# Tuning a nanobody against a DUF2716 protein

The target is a DUF2716 domain-containing protein from Streptomycetaceae.

Target sequence: MGEPRRPEESPLFAPFAELVRVAHAEPLLRQLYPWTGMWELHFSRCTEIRHTWDIPYIGTLGDGRYCVEGPCRTSPRIAETDNAQAAVTIVIDHLPPHCGPAFIGNAEELAAYERAQDSR

Starting nanobody, numbered sequentially rather than by an antibody scheme: EVQLVESGGGLVQPGGSLRLSCAASGFTFSDYDMSWVRQAPGKGLEWIGRILFLGFPFYNPSLKSLVTISRDNSKNTLYLQMNSLRAEDTATYYCARSDFGSGGEPDIWGQGTTVTVSS

Structure prediction before any mutation:
């Protein structure tokens, strides 16, 4: 219990590492605020809390496949696939309008900024 | 006890470079995404970037060409390399750990290390 656990020992490590590598190759995702946990990959359009929850996220299934979830935790699952690129492509296809570089601020500030830009 | 301790700050001339370190202890460093954030005097916090636990860095686009974030899980250390420093890079630099349960929100911060860019 007191020994550090290394992520490389998880059977989810290799599929998740592949997923992150594929996502990182995408310019549209590299400009966003990423976060991970529980073998899920998430993206926020802003850098401060509260983060946005308007981009689907990708989870790693125990059998080496991926699921595309969201954008909210209560949303129905979008897809399951054994292909990391396919999962990442679905996320890109579901990016919200005007999804640009990560905004320095929180989700409320981002919404206000976007409203000002769109109402012109 | 969970701790993050930044070091490597100091006085540097414009055009110079610095490498900041963030030593982590009290938790399994290799499991966590980590961030660098800075605060210039009298200003708010500015996100520099994050590096995922697997070593893939994502950057504030306005700083991407000036900084490099890396990690060495064997040394429990996060790094920030800064190049071509200018006066506006004068700030206190913080590292932070993110907690998954809070939607990736930083939950542990270091005390910060101060970088002053001046002639």
């Amino acid at each position: 219990m007191g020994e550090p656990r290394r992520p490389e020992e998880s059977p989810l490590f290799a599929p998740f590492a592949e997923l992150v590598r594929v996502a990182h190759a995408e310019p549209l995702l590299r400009q966003l605020y990423p976060w991970t946990g529980m073998w899920e990959l998430h993206f926020s359009r802003c850098t401060e809390i509260r983060h946005t929850w308007d981009i689907p996220y990708i989870g790693t299934l125990g059998d080496g496949r991926y699921c595309v979830e969201g954008p909210c935790r209560t949303s129905p699952r979008i897809a399951e696939t054994d292909n990391a690129q396919a999962a990442v492509t679905i996320v890109i296809d579901h990016l919200p309008p005007h999804c640009g570089p990560a905004f320095i601020g929180n989700a409320e500030e981002l919404a206000a900024y976007e409203r000002a830009q769109d109402s012109r | 006890e969970v701790q993050l301790v930044e070091s490597g700050g100091g006085l540097v001339q414009p055009g110079g470079s610095l490498r900041l370190s963030c030593a982590a202890s009290g938790f399994t460093f290799s499991d966590y995404d980590m961030s660098w954030v800075r605060q210039a005097p009298g200003k708010g916090l500015e996100w520099i970037g994050r590096i995922l636990f697997l070593g893939f860095p994502f950057y504030n686009p306005s700083l991407k060409s000036l900084v490099t974030i890396s990690r060495d899980n064997s040394k429990n250390t996060l790094y920030l390399q800064m190049n071509s420093l200018r006066a506006e890079d004068t700030a206190t630099y913080y590292c932070a750990r993110s907690d998954f349960g809070s939607g990736g929100e930083p939950d542990i911060w270091g005390q910060g290390t101060t970088v002053t860019v001046s002639s």

Every structure and outcome here reflects how a prediction model sees the interface, and none comes from a lab measurement.

## CDR2 and the target's helices

The first step pairs two substitutions in the nanobody's CDR2, Leu54→Phe and Tyr59→Thr. Leu54 rests on a helical patch formed by target Phe13, Phe16, Ala17 and Val20, while Tyr59 only grazes target Arg30.

The variant scores far below the starting design and has no reliable docked position. A rigid ring may fit the patch less well than leucine, though the loss of Tyr59 could also matter. The starting design remains the parent, the best so far, on which the next step builds.

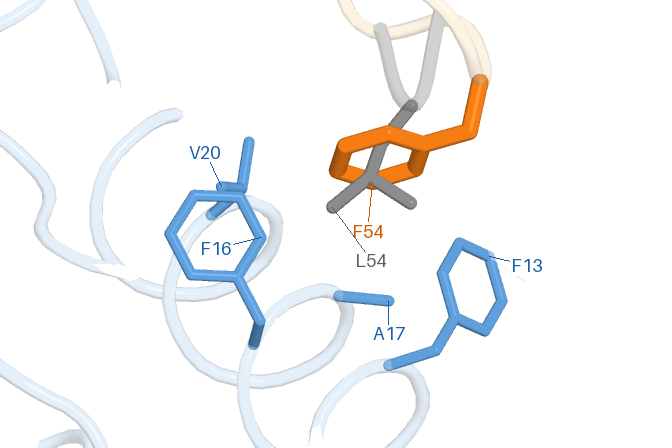
Leu54→Phe beside target Phe13, Phe16, Ala17 and Val20, with the old side chain in gray, the new one in orange and the target's residues in blue. Throughout, dashed lines are the polar contacts of just the one model drawn; a bond that most other predictions lack is treated as absent in the text.

Next come Leu52→Ser and Phe56→Thr. Leu52 lies against target Pro34 and Thr36, and Phe56 covers target Val20, Arg21 and His24. Computed binding goes down sharply, and the nanobody's placement becomes uncertain. Both substitutions swap a hydrophobic side chain for a small polar one, which probably gives up too much buried surface.

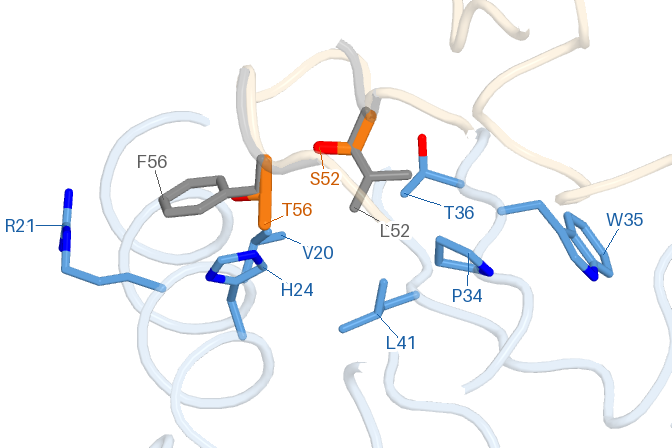
Phe56→Thr and Leu52→Ser, laid onto the parent's pose near target Val20, Arg21, His24, Pro34 and Thr36.

Leu54→Phe returns at the helical patch, now with Glu105→Trp in CDR3, where the glutamate touches target Ile49. This pair ranks lower than the parent, again without a dependable pose. Suspicion falls on Phe54, common to both setbacks at this position, but neither step isolates it.

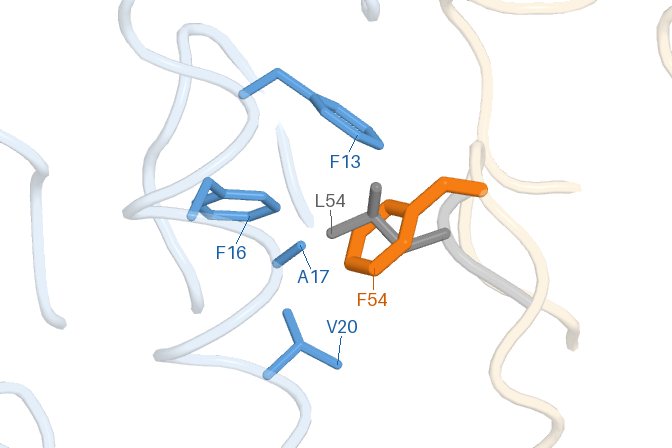
Leu54→Phe among target Phe13, Phe16, Ala17 and Val20.

## CDR3, CDR1 and the pocket around position 58

Gly103→Leu and Gly104→Glu add side chains to CDR3. The backbone of Gly103 hydrogen-bonds to target His51, and Gly104 brushes target Tyr33, Trp35 and His51.

The variant is predicted to bind worse. Glu104 reaches target Ile49 and hydrogen-bonds to target Trp53, but Leu103 finds no steady partner, and binder Asp33 loses its bond to the backbone of target Thr36. Removing both glycines may restrict the loop at a cost the new contacts cannot repay.

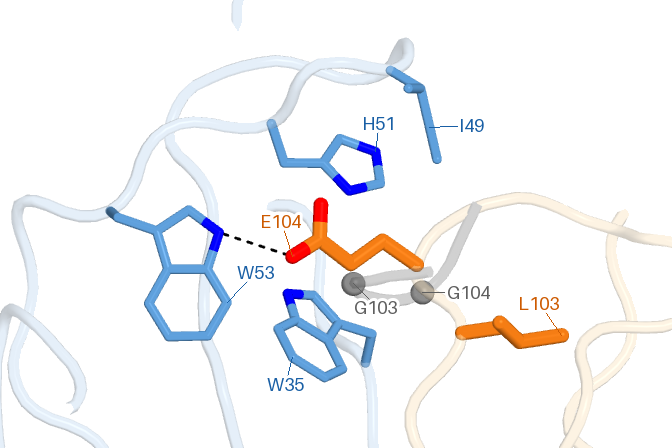
Gly104→Glu and Gly103→Leu near target Trp35, Ile49, His51 and Trp53.

The following step combines Ser35→Lys with Phe58→Leu. Ser35, in CDR1, makes only glancing contact with target Tyr33, whereas Phe58, in CDR2, sits in a pocket lined by target His24, Leu29, Arg30, Pro34 and Phe43. The result ranks far lower, with no clear binding arrangement. Leucine may underfill the pocket, or the long, charged lysine may be hard to accommodate.

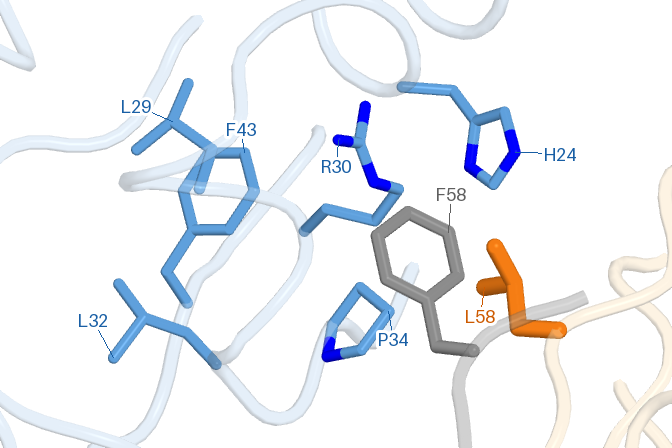
Phe58→Leu amid target His24, Leu29, Arg30, Pro34 and Phe43.

Thr28→Phe and Gly103→Arg come next. Thr28, in CDR1, has no consistent target contact, and Gly103 offers its backbone bond to target His51. Computed binding goes up, and both substitutions pass into a new parent.

Phe28 now lies against target Arg6, while Arg103 packs against target Trp35 and Trp53. Arginine's flat, positive tip suits aromatic rings, which may offset the like charge of nearby target Arg73. Elsewhere, binder Asp31 forms a salt bridge with target Arg6 and binder Phe53 reaches target Phe13, although binder Asp33 loses its bond to the target backbone. Either substitution, or both, could account for the gain.

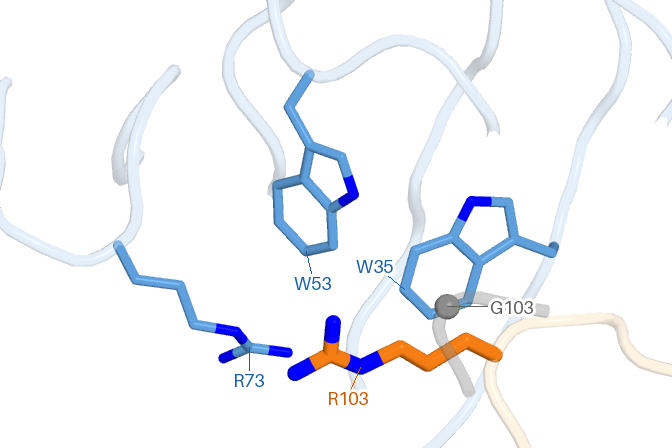
Gly103→Arg with target Trp35, Trp53 and Arg73.

Ser102→Leu alters a CDR3 residue with no regular partner on the target. The variant scores about level with the parent and is not carried forward. Leucine finds no partner either, so its extra hydrophobic surface seems to go unused.

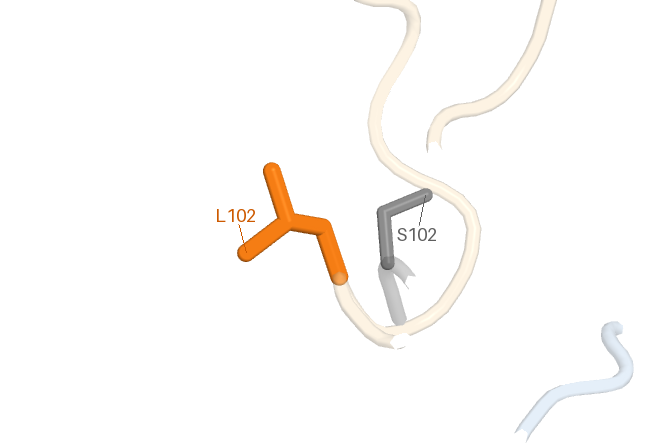
Ser102→Leu, with no target residue close enough to be drawn.

Two conservative substitutions follow, Phe56→Met and Arg103→Lys. Phe56 contacts target Val20, Arg21 and His24, and Arg103 meets target Trp35 and Trp53.

Together they are expected to reduce affinity. Both new side chains keep those neighbors, though binder Phe100 loses contact with target Trp39. Touching the same residues need not mean fitting them equally well: each substitution replaces a flat group with a flexible chain, which may pack less snugly.

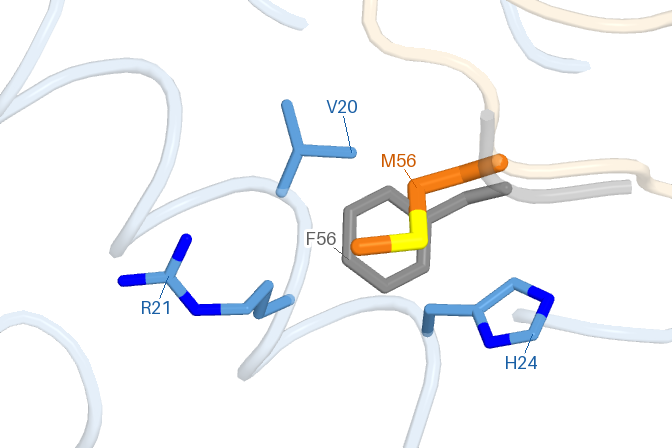
Phe56→Met against target Val20, Arg21 and His24.

Leu54→Gly removes the side chain on the target's helical patch, while Ser102→Ala changes a residue without steady contacts. The pair scores far below the parent and cannot be placed with confidence. Since position 102 tolerates leucine, glycine is the likelier cause, as it would leave the patch uncovered and loosen CDR2.

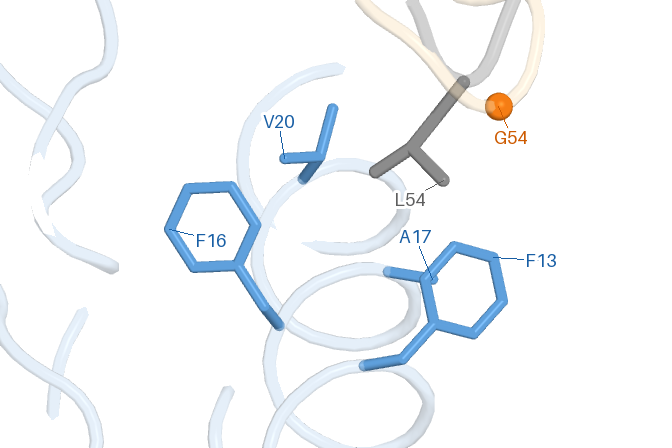
Leu54→Gly facing target Phe13, Phe16, Ala17 and Val20.

## Along the target strand around Thr36

Phe100→Tyr adds a hydroxyl to a CDR3 ring that touches target Trp39 in the parent. This single substitution is predicted to bind better, and it is kept.

Tyr100 settles against target Gly37 and Met38, and binder Asp33 regains its hydrogen bond to the backbone of target Thr36. Binder Arg103 is no longer close to target Arg73, while the salt bridge from binder Asp31 to target Arg6 disappears. The more polar ring may encourage a better seating along the strand, outweighing that loss.

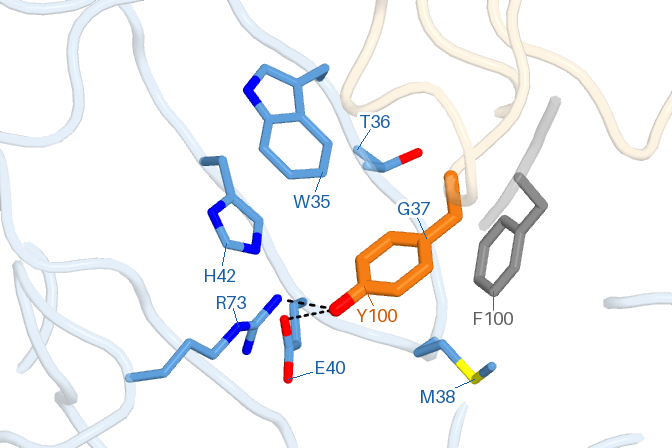
Phe100→Tyr, with the old binder laid onto the new pose, near target Trp35, Thr36, Gly37, Met38 and Arg73.

The next substitutions are Asp33→Ala and Pro57→Arg. Asp33 hydrogen-bonds to both the side chain and the backbone of target Thr36, and the backbone of Pro57 bonds to target His24. Computed binding goes down steeply, leaving no trustworthy pose. Alanine cannot supply aspartate's hydrogen bonds, and losing proline may relax a loop shape that positions the aromatic residues on either side.

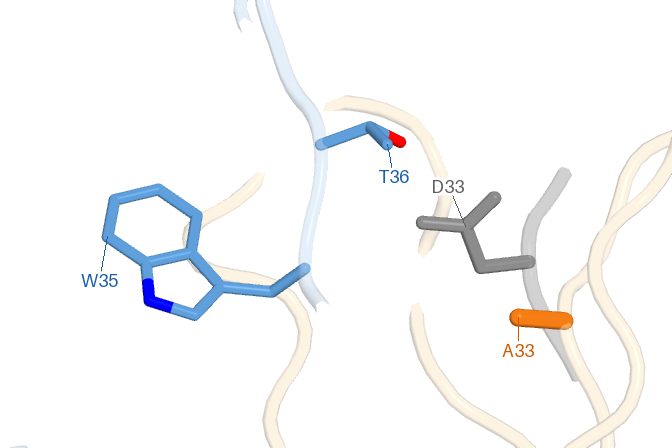
Asp33→Ala beside target Trp35 and Thr36.

Leu52→Gln and Phe58→Met change the leucine over target Pro34 and Thr36 and the ring in the pocket by target Phe43. The variant ranks far lower than the parent, and its docking is unresolved. Glutamine may put a polar amide where nonpolar packing is preferred, and methionine lacks the ring's broad face.

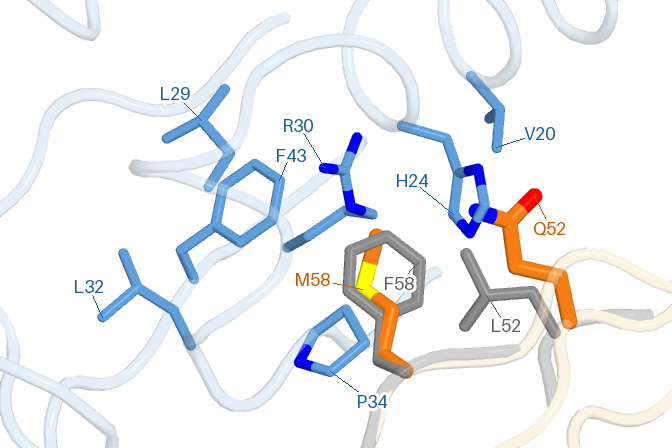
Phe58→Met and Leu52→Gln, laid onto the parent's pose among target Val20, His24, Leu29, Pro34 and Phe43.

Asp33→Thr and Leu52→Val both affect residues that meet target Thr36, one through hydrogen bonds and the other through packing. Predicted binding is much worse, and no firm pose emerges. Threonine lacks the carboxylate and valine has less reach than leucine, so simply staying polar at 33 and hydrophobic at 52 appears insufficient.

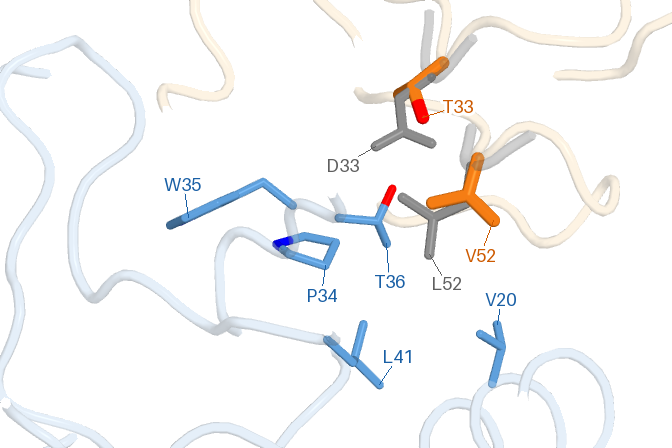
Leu52→Val and Asp33→Thr near target Val20, Pro34, Trp35, Thr36 and Leu41.

## The pocket between target His24 and Phe43

Phe58→Met appears again in the pocket, this time with Arg103→Ile. In the current parent, Arg103 lies against target Trp35 and Trp53, and its backbone bonds to target His51. The combination is expected to reduce affinity greatly and yields no convincing complex. It gives up flat side-chain groups at two separate sites, and either loss could be responsible.

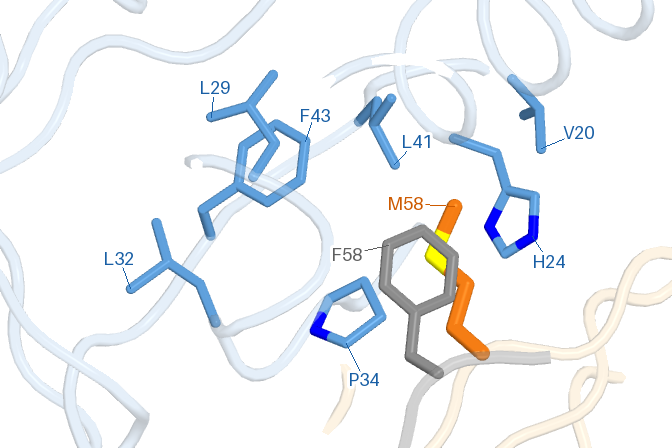
Phe58→Met surrounded by target Val20, His24, Leu29, Pro34 and Phe43.

Phe28→Tyr and Phe58→His keep both positions aromatic. Phe28 touches target Glu3 in this parent, and Phe58 occupies its pocket. The design scores far below the parent, with its position on the target uncertain. Histidine is smaller and more polar than phenylalanine and may suit the largely nonpolar pocket poorly, though Tyr28 could contribute.

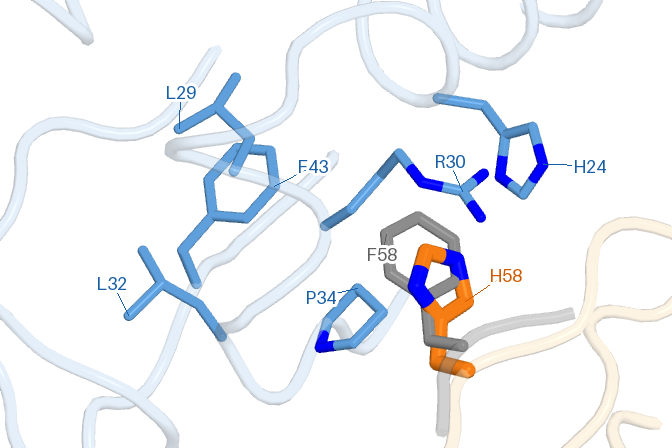
Phe58→His with target His24, Leu29, Arg30, Pro34 and Phe43.

Leu54→Val shortens the side chain on target Phe13, Phe16, Ala17 and Val20, while Phe58→Trp enlarges the ring in the pocket. The variant ranks higher than the parent, and both substitutions are kept.

Val54 lets go of target Phe16 but holds the rest of the patch. Trp58 packs against target Val20, His24, Arg30, Pro34 and Phe43 and hydrogen-bonds to the backbone of target Leu29. Binder Leu52 also gains contact with target Val20, as does binder Phe53 with target Thr36. Tryptophan plausibly helps by offering both a wider ring and an NH donor, but its effect cannot be separated from valine's.

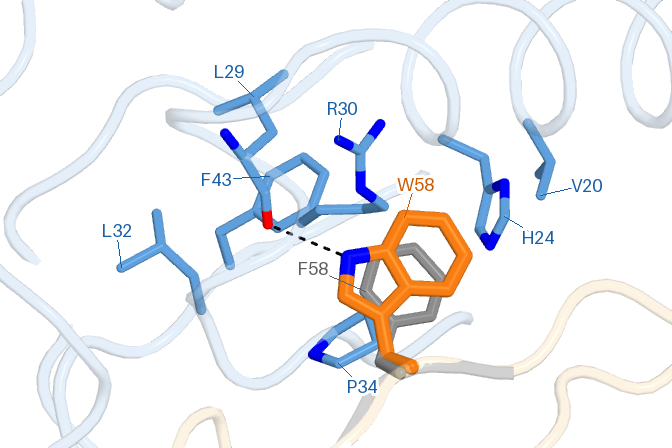
Phe58→Trp among target Val20, His24, Leu29, Arg30, Pro34 and Phe43.

## The interface as a whole

The best design carries Thr28→Phe, Leu54→Val, Phe58→Trp, Phe100→Tyr and Gly103→Arg, and it is predicted to bind far better than the starting nanobody.

Final sequence: EVQLVESGGGLVQPGGSLRLSCAASGFFFSDYDMSWVRQAPGKGLEWIGRILFVGFPWYNPSLKSLVTISRDNSKNTLYLQMNSLRAEDTATYYCARSDYGSRGEPDIWGQGTTVTVSS

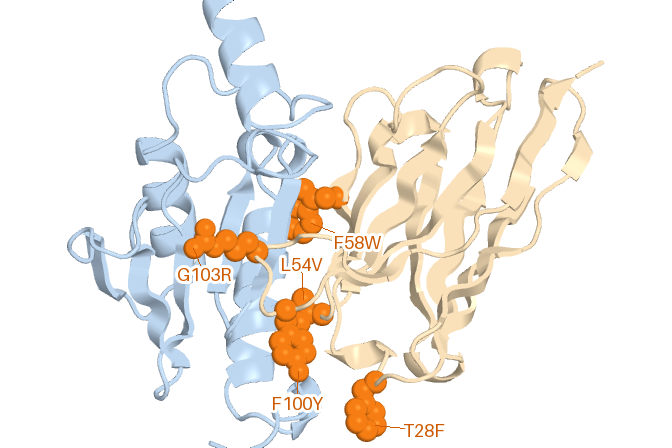
The final complex, with the target in pale blue, the binder in pale orange and the side chains that differ from the start as orange spheres.

The predictions favor a hydrophobic CDR2 spread across the target's helices and neighboring strand. That means leucine at binder position 52, phenylalanines at 53 and 56, a branched aliphatic residue such as valine or leucine at 54, and a large aromatic at 58, with tryptophan in the best design. Hydrogen bonds accompany this packing: binder Asp33 to target Thr36, the unchanged binder Arg50 to target Tyr33 and Pro34, and the backbone of binder Pro57 to target His24.

In the other loops, the predictions favor Tyr100, along with the pairing of Phe28 near the target's N-terminus and Arg103 against its tryptophans. Leucine at 102 adds nothing evident. Variants with smaller or more polar residues at 52, 56 or 58, glycine or phenylalanine at 54, or replacements for Asp33, Pro57 or Arg103 all rank lower. Because those warnings come from paired substitutions, they are firmest where the pattern repeats, above all against giving up the large hydrophobic ring at 58.